# Changing a nanobody against dynein axonemal light chain 4

The target is dynein axonemal light chain 4 from Sus scrofa.

Target sequence: MGETEGKKDEADYKRLQTFPLVRHSDMPEEMRVETMELCVTACEKFSNNNESAAKMIKETMDKKFGSSWHVVIGEGFGFEITHEVKNLLYLYFGGTLAVCVWKCS

Starting nanobody, numbered sequentially along the chain: QLQLVESGGGLVQAGGSLRLSCTASGSSYFMGWFRQGPGKEREFVASILVSSGRTYYADSVKGRFTISRDNAKNTLYLQMNSLKSEDTAVYYCAADQKGDFSGEFDHWGKGTRVTVSS

The two are predicted to dock like this:
């Protein structure tokens, strides 16, 4: 009963930790790819400091796509936000880490 | 339609090396290698983000396998070193041409067989 289900859950968890997974985005293709790569780069650069990673993402997005961007990074949180259409990306990175990036003026 | 054609599979001795190739008929955002061993489910091996060259590996092959891409030839490679009997499988090239990064690749090759013998 539990062993088979636990082993399957572990395998799925390992698969999620291998490469980033976009859970939801309404960004155009090119923007989605660029934003996802920025998020991965920032989280790898600041692997011990989510605040620094979020700052890098926000500043880069503001510069590249206009202000105002917002970023949350963490585990096990809920959120509810309003965003400008075509300016949302929500991804999982490194297993349980969630990154949500959105624009709202 | 994007077509993916693998080559380079064959019989190799344990401890040996083999290089797989996958020629793509067009571009994509994310490419990778998967494999399916006898009686097993298909599993992830390695992947590469085409634009940045950032790579990802399954734990079972990290340090032994290297994924790379030749942009001019539109060709994906998998260099497999220190091969083990458990690496015996059909190896599939896969691509995410839509760039949705859902973990579901939307194009697949027919596969190339790798057999590792003692």
């Amino acid at each position: 009963m539990g062993e088979t289900e636990g082993k399957k859950d572990e395998a799925d968890y390992k698969r999620l930790q291998t490469f980033p997974l976009v859970r939801h985005s309404d960004m155009p293709e090119e923007m989605r790819v660029e934003t996802m790569e920025l998020c991965v780069t920032a989280c790898e650069k600041f692997s011990n400091n989510n605040e620094s990673a979020a700052k890098m993402i926000k500043e880069t997005m503001d510069k590249k796509f206009g202000s105002s961007w917002h970023v949350v990074i963490g585990e096990g949180f809920g959120f509810e936000i309003t965003h400008e259409v075509k300016n949302l990306l929500y991804l999982y990175f490194g297993g349980t880490l969630a990154v949500c990036v959105w624009k709202c003026s | 339609q994007l077509q993916l054609v693998e080559s380079g599979g064959g019989l190799v001795q344990a401890g040996g090396s083999l290089r797989l190739s996958c020629t793509a008929s067009g571009s994509s955002y994310f490419m990778g290698w998967f494999r399916q061993g006898p009686g097993k489910e298909r599993e992830f091996v390695a992947s590469i983000l085409v634009s940045s060259g950032r790579t990802y590996y399954a734990d079972s092959v990290k340090g032994r396998f290297t994924i790379s891409r030749d942009n001019a030839k539109n060709t994906l490679y998998l260099q497999m070193n220190s091969l083990k009997s458990e690496d015996t499988a059909v190896y599939y090239c896969a691509a995410d041409q839509k760039g949705d990064f859902s973990g579901e690749f939307d194009h697949w090759g027919k596969g190339t067989r790798v057999t590792v013998s003692s």

The structures and all effects on binding come from computational prediction, so take them as plausible estimates rather than measurements.

## 1. Asp100 to Leu

Changing binder Asp100 to Leu is predicted to improve binding, and this mutant becomes the parent sequence. Both side chains only graze target Val22 and Arg32, so the contacts don't explain the gain. Possibly leucine is easier to shield from water at the edge of the interface than a carboxylate.

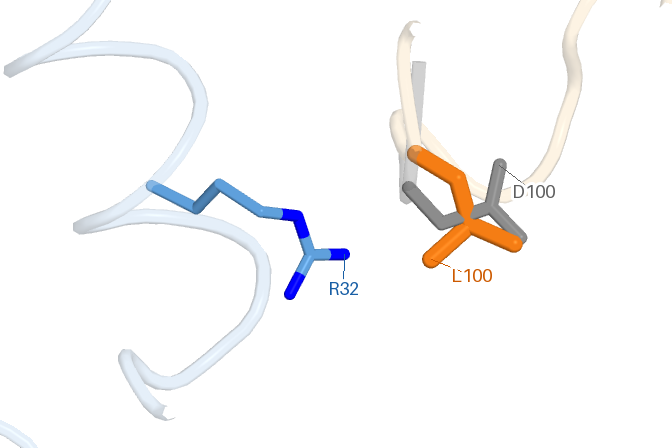
Binder Asp100 to Leu beside target Arg32, with the old side chain gray, the new one orange and the target blue. These views use one predicted model apiece and draw its polar contacts as dashes; the discussion ignores those that don't recur across predictions.

## 2. Leu49 to Phe and Arg54 to Leu

With Leu49 to Phe and Arg54 to Leu, the binder comes out about level in the prediction, and the parent sequence stays. Leu49 rests against target Met36, while the larger ring also reaches Pro20, Glu37 and Val40. Arg54 lies along target Val40 and Glu44, with a hydrogen bond to Thr41 and a salt bridge to Glu44, whereas leucine just skims that helix.

Binder Ser51 also loses its hydrogen bond to target Glu37, and contacts appear with target Arg15 and Leu16. The added packing may simply offset the lost polar bonds.

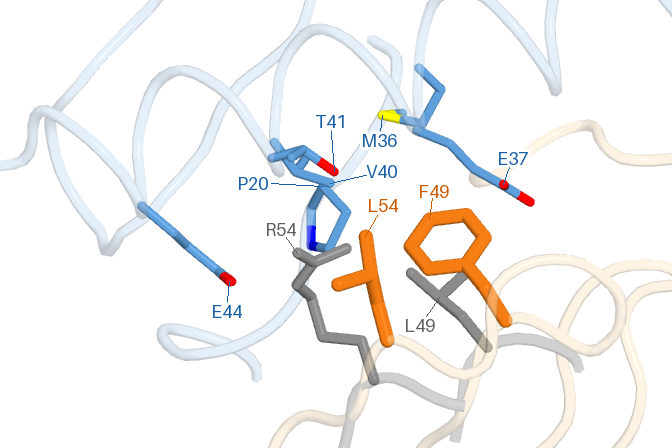
Binder Leu49 to Phe and Arg54 to Leu, with target Pro20, Met36, Glu37, Val40, Thr41 and Glu44.

## 3. Leu49 to Phe, Ser51 to Arg and Arg54 to Leu

Combining Leu49 to Phe, Ser51 to Arg and Arg54 to Leu puts the binder slightly ahead in the prediction, and all three are carried forward. Phe49 again spreads beyond target Met36, and Leu54 gives up the arginine's polar bonds but settles against target Val40. Position 51 trades a hydrogen bond to target Glu37 for a salt bridge to Glu30, which also gains a hydrogen bond from binder Tyr29.

Only Arg51 separates this mutant from the previous one, so it seems to supply the small edge in this background.

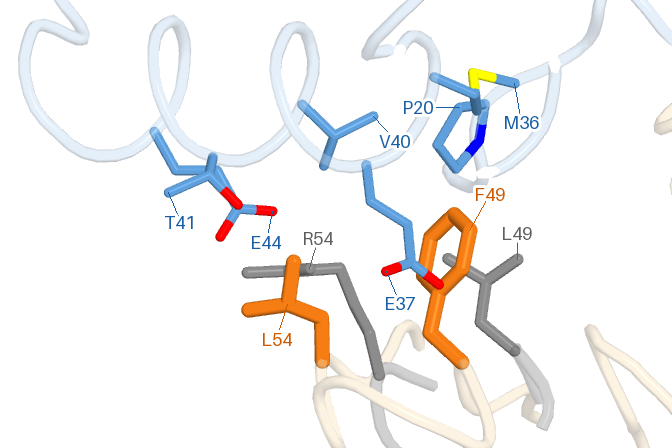
Binder Leu49 to Phe and Arg54 to Leu in the triple mutant, with target Pro20, Met36, Glu37, Val40, Thr41 and Glu44.

## 4. Phe30 to Trp and Arg51 to Ser

Binder Phe30 to Trp together with Arg51 to Ser is predicted to impair binding, so neither is kept. The nanobody docks differently. Where Phe30 sits against target Phe19, Trp30 lies against target Lys64 and hydrogen-bonds to its backbone. Ser51 replaces the salt bridge to target Glu30 with a hydrogen bond. The indole may be too bulky for the original site, though the effects of the two changes can't be separated.

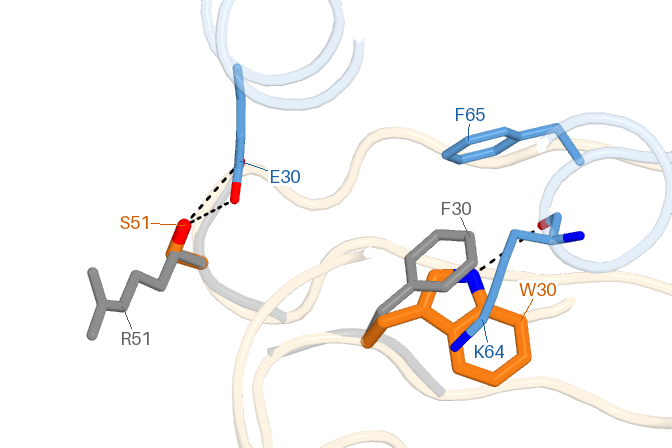
Phe30 to Trp and Arg51 to Ser, with the old binder laid onto the new pose near target Glu30, Lys64 and Phe65.

## 5. Lys98 to Tyr

Binder Lys98 to Tyr leaves predicted binding essentially unchanged and is not adopted. The backbone hydrogen bond to target Arg32 survives, and the ring adds contact with target Glu29. Elsewhere the shifts go both ways: binder Phe34 meets target Phe19, for instance, while binder Phe49 leaves target Val40.

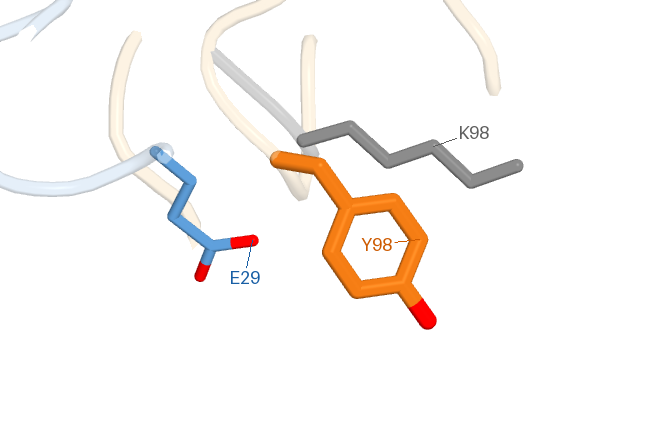
Binder Lys98 to Tyr beside target Glu29.

## 6. Ser102 to Ala

The prediction is indifferent to binder Ser102 to Ala, so serine stays. Serine only brushes target Leu21, and alanine is similarly loose against Leu21 and Arg15, suggesting that the hydroxyl contributes little. Among other shifts, binder Glu41 gains a salt bridge to target Lys7, and binder Phe101 loses contact with target Val33.

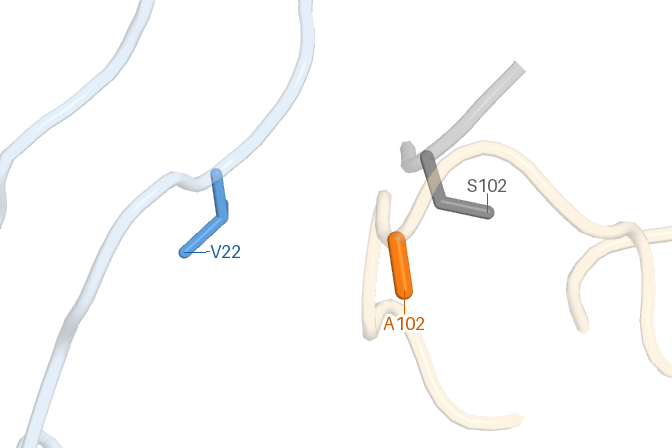
Binder Ser102 to Ala beside target Val22.

## 7. Lys98 to Phe

The mutant with binder Lys98 to Phe comes out far behind in the prediction and is dropped. Lys98 makes a backbone hydrogen bond to target Arg32, but with phenylalanine the nanobody cannot be placed reliably. Since tyrosine is tolerated, neither ring size nor lost charge is a sufficient explanation. The position may need a polar tip, which lysine and tyrosine share.

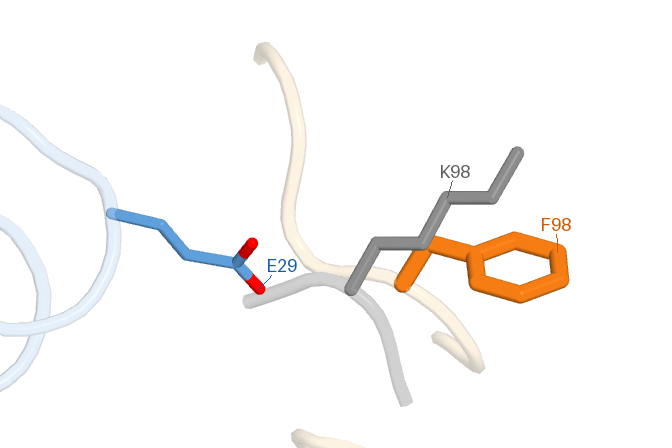
Binder Lys98 to Phe beside target Glu29.

## 8. Arg51 to Asp and Ser52 to Gly

Binder Arg51 to Asp with Ser52 to Gly roughly ties in the prediction, leaving the parent sequence in place. The salt bridge to target Glu30 gives way to a glancing contact, and neither residue at 52 engages the target consistently. That a charge reversal is tolerated argues against Arg51 being essential, although the nanobody also sits differently, which clouds the comparison.

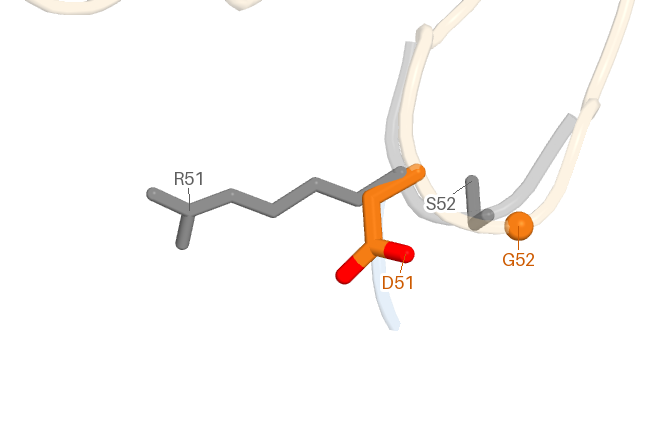
Arg51 to Asp and Ser52 to Gly, with the old binder laid onto the new pose.

## 9. Phe49 to His, Gly99 to Ile and Gly103 to Asp

Together, binder Phe49 to His, Gly99 to Ile and Gly103 to Asp are predicted to impair binding severely, and all are discarded. No trustworthy complex emerges. In the parent sequence, Phe49 covers target Pro20, Met36, Glu37 and Val40, Gly99 makes a backbone hydrogen bond to target Arg32, and Gly103 grazes target Phe19 and Leu21.

Histidine and aspartate would bring polarity to largely greasy surfaces, and isoleucine could distort the loop. Any of these might be responsible.

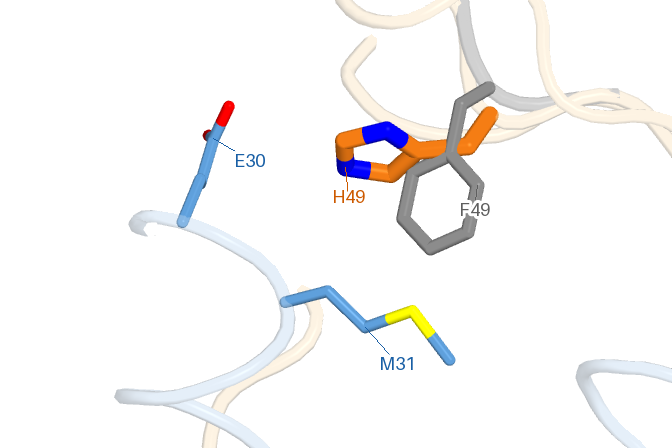
Phe49 to His, with the old binder laid onto the new pose near target Glu30 and Met31.

## 10. Arg51 to Lys

Changing binder Arg51 to Lys makes little difference to predicted binding, and arginine is retained. Lysine loses the salt bridge to target Glu30 and only just reaches Glu37. Binder Tyr29 and Phe49 release target Glu30 and Val40 respectively, while binder Glu41 pairs with target Arg15. Again the bridge to Glu30 looks dispensable.

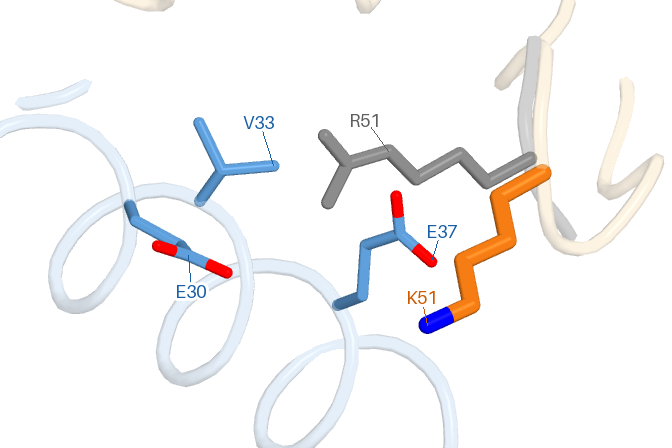
Binder Arg51 to Lys, with target Glu30, Val33 and Glu37.

## 11. Gln97 to Ser and Ser102 to Asn

Binder Gln97 to Ser plus Ser102 to Asn is predicted to improve binding greatly, giving a new parent sequence. Position 97 has only marginal contact with target Glu29 before and after. Asn102 brushes target Arg15 and Val22 as well as the Leu21 that serine reaches, and binder Ser52 gains a hydrogen bond to target Glu37.

These modest differences hardly explain so large a gain. The loop may hold its bound shape better, but neither change can be credited alone.

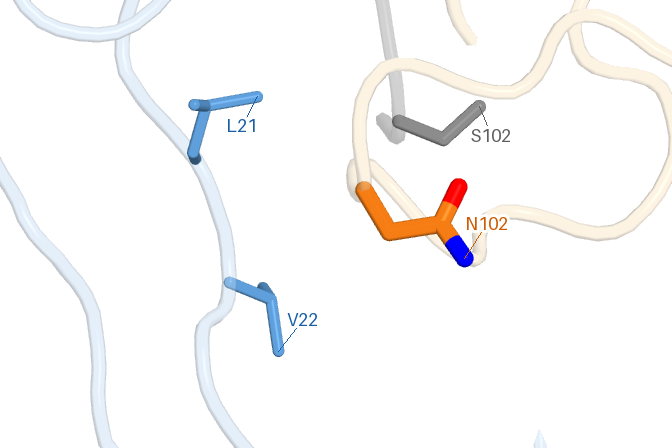
Binder Ser102 to Asn, with target Leu21 and Val22.

## 12. Ser52 to Thr

With Ser52 to Thr, the binder comes out ahead in the prediction, and the change joins the parent sequence. Serine's hydrogen bond to target Glu37 is replaced by threonine leaning against that residue. Binder Arg51 now lies along Glu37 and forms a salt bridge with it, while binder Phe49 withdraws from it. The extra methyl group may help arrange the loop around this glutamate.

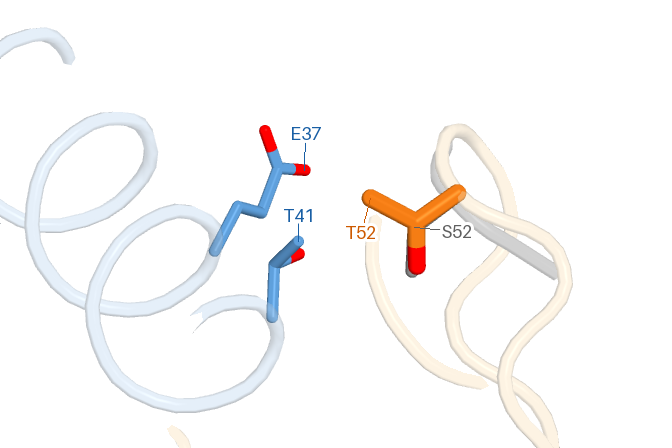
Binder Ser52 to Thr, with target Glu37 and Thr41.

## 13. Lys98 to Arg and Glu104 to Asp

Predicted binding holds steady with binder Lys98 to Arg and Glu104 to Asp, and the pair is not carried forward. Arg98 preserves the backbone hydrogen bond to target Arg32 and has a polar tip. Unlike Glu104, which has no lasting contact, Asp104 forms a salt bridge with target Lys14, but it also approaches target Glu10. Attraction and repulsion may cancel.

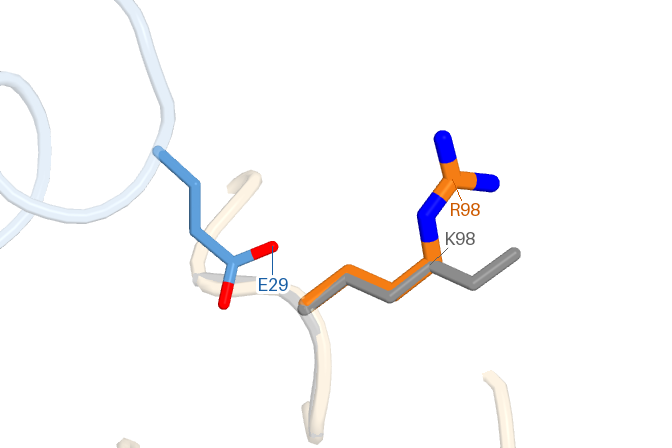
Binder Lys98 to Arg beside target Glu29.

## 14. Lys98 to Pro

Binder Lys98 to Pro falls far behind in the prediction, so lysine remains. The parent's backbone hydrogen bond to target Arg32 can't be followed in the mutant, whose placement is too uncertain. Proline restricts the backbone and lacks an amide hydrogen, and like phenylalanine it has no polar tip; each could contribute.

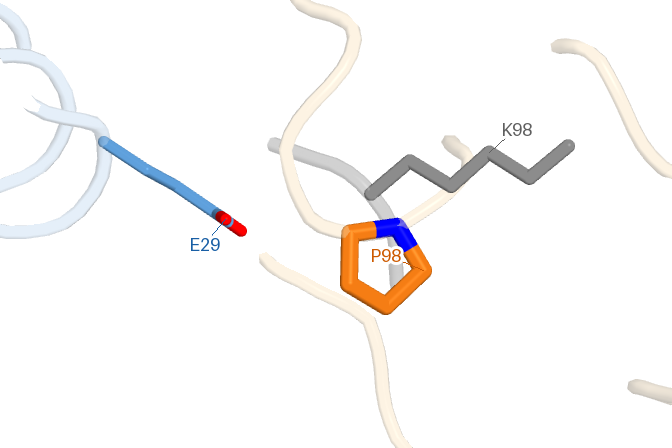
Binder Lys98 to Pro beside target Glu29.

## What this target wants from a binder

The best design is mutant 12, which comes out far ahead of the start in the prediction and has a confidently modelled interface. It carries Leu49 to Phe, Ser51 to Arg, Ser52 to Thr, Arg54 to Leu, Gln97 to Ser, Asp100 to Leu and Ser102 to Asn.

Final sequence: QLQLVESGGGLVQAGGSLRLSCTASGSSYFMGWFRQGPGKEREFVASIFVRTGLTYYADSVKGRFTISRDNAKNTLYLQMNSLKSEDTAVYYCAADSKGLFNGEFDHWGKGTRVTVSS

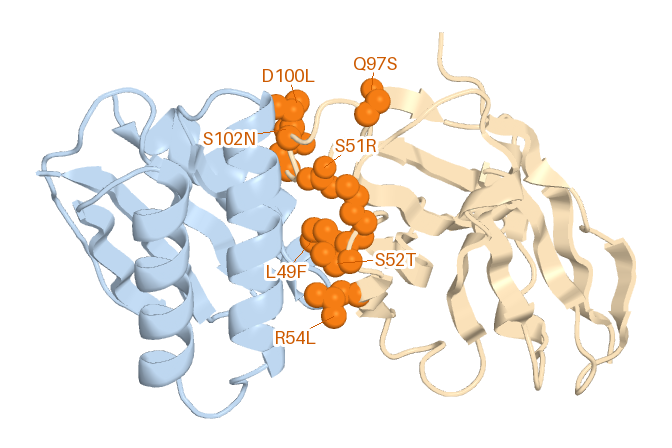
The final complex, with the target pale blue, the binder pale orange and side chains that differ from the start as orange spheres.

The predictions favor a largely aromatic binding face. Binder Phe30, Phe44 and Tyr56 gather around target Phe19, while binder Tyr29, Phe49 and Leu54 cover the target helix at Val33, Met36 and Val40. Binder Phe101 contacts that helix too and pairs its backbone with target Val22, and binder Lys98 and Gly99 make backbone hydrogen bonds to target Arg32.

Around this core, they favor binder Thr52 against target Glu37, Leu over Asp at 100, and Ser97 together with Asn102. Arg51 pairs with target Glu37, though the position accepts other residues in earlier backgrounds, and position 98 appears to want a side chain with a polar end. They disfavor Phe or Pro at 98, Trp30 combined with Ser51, and the combination of His49, Ile99 and Asp103.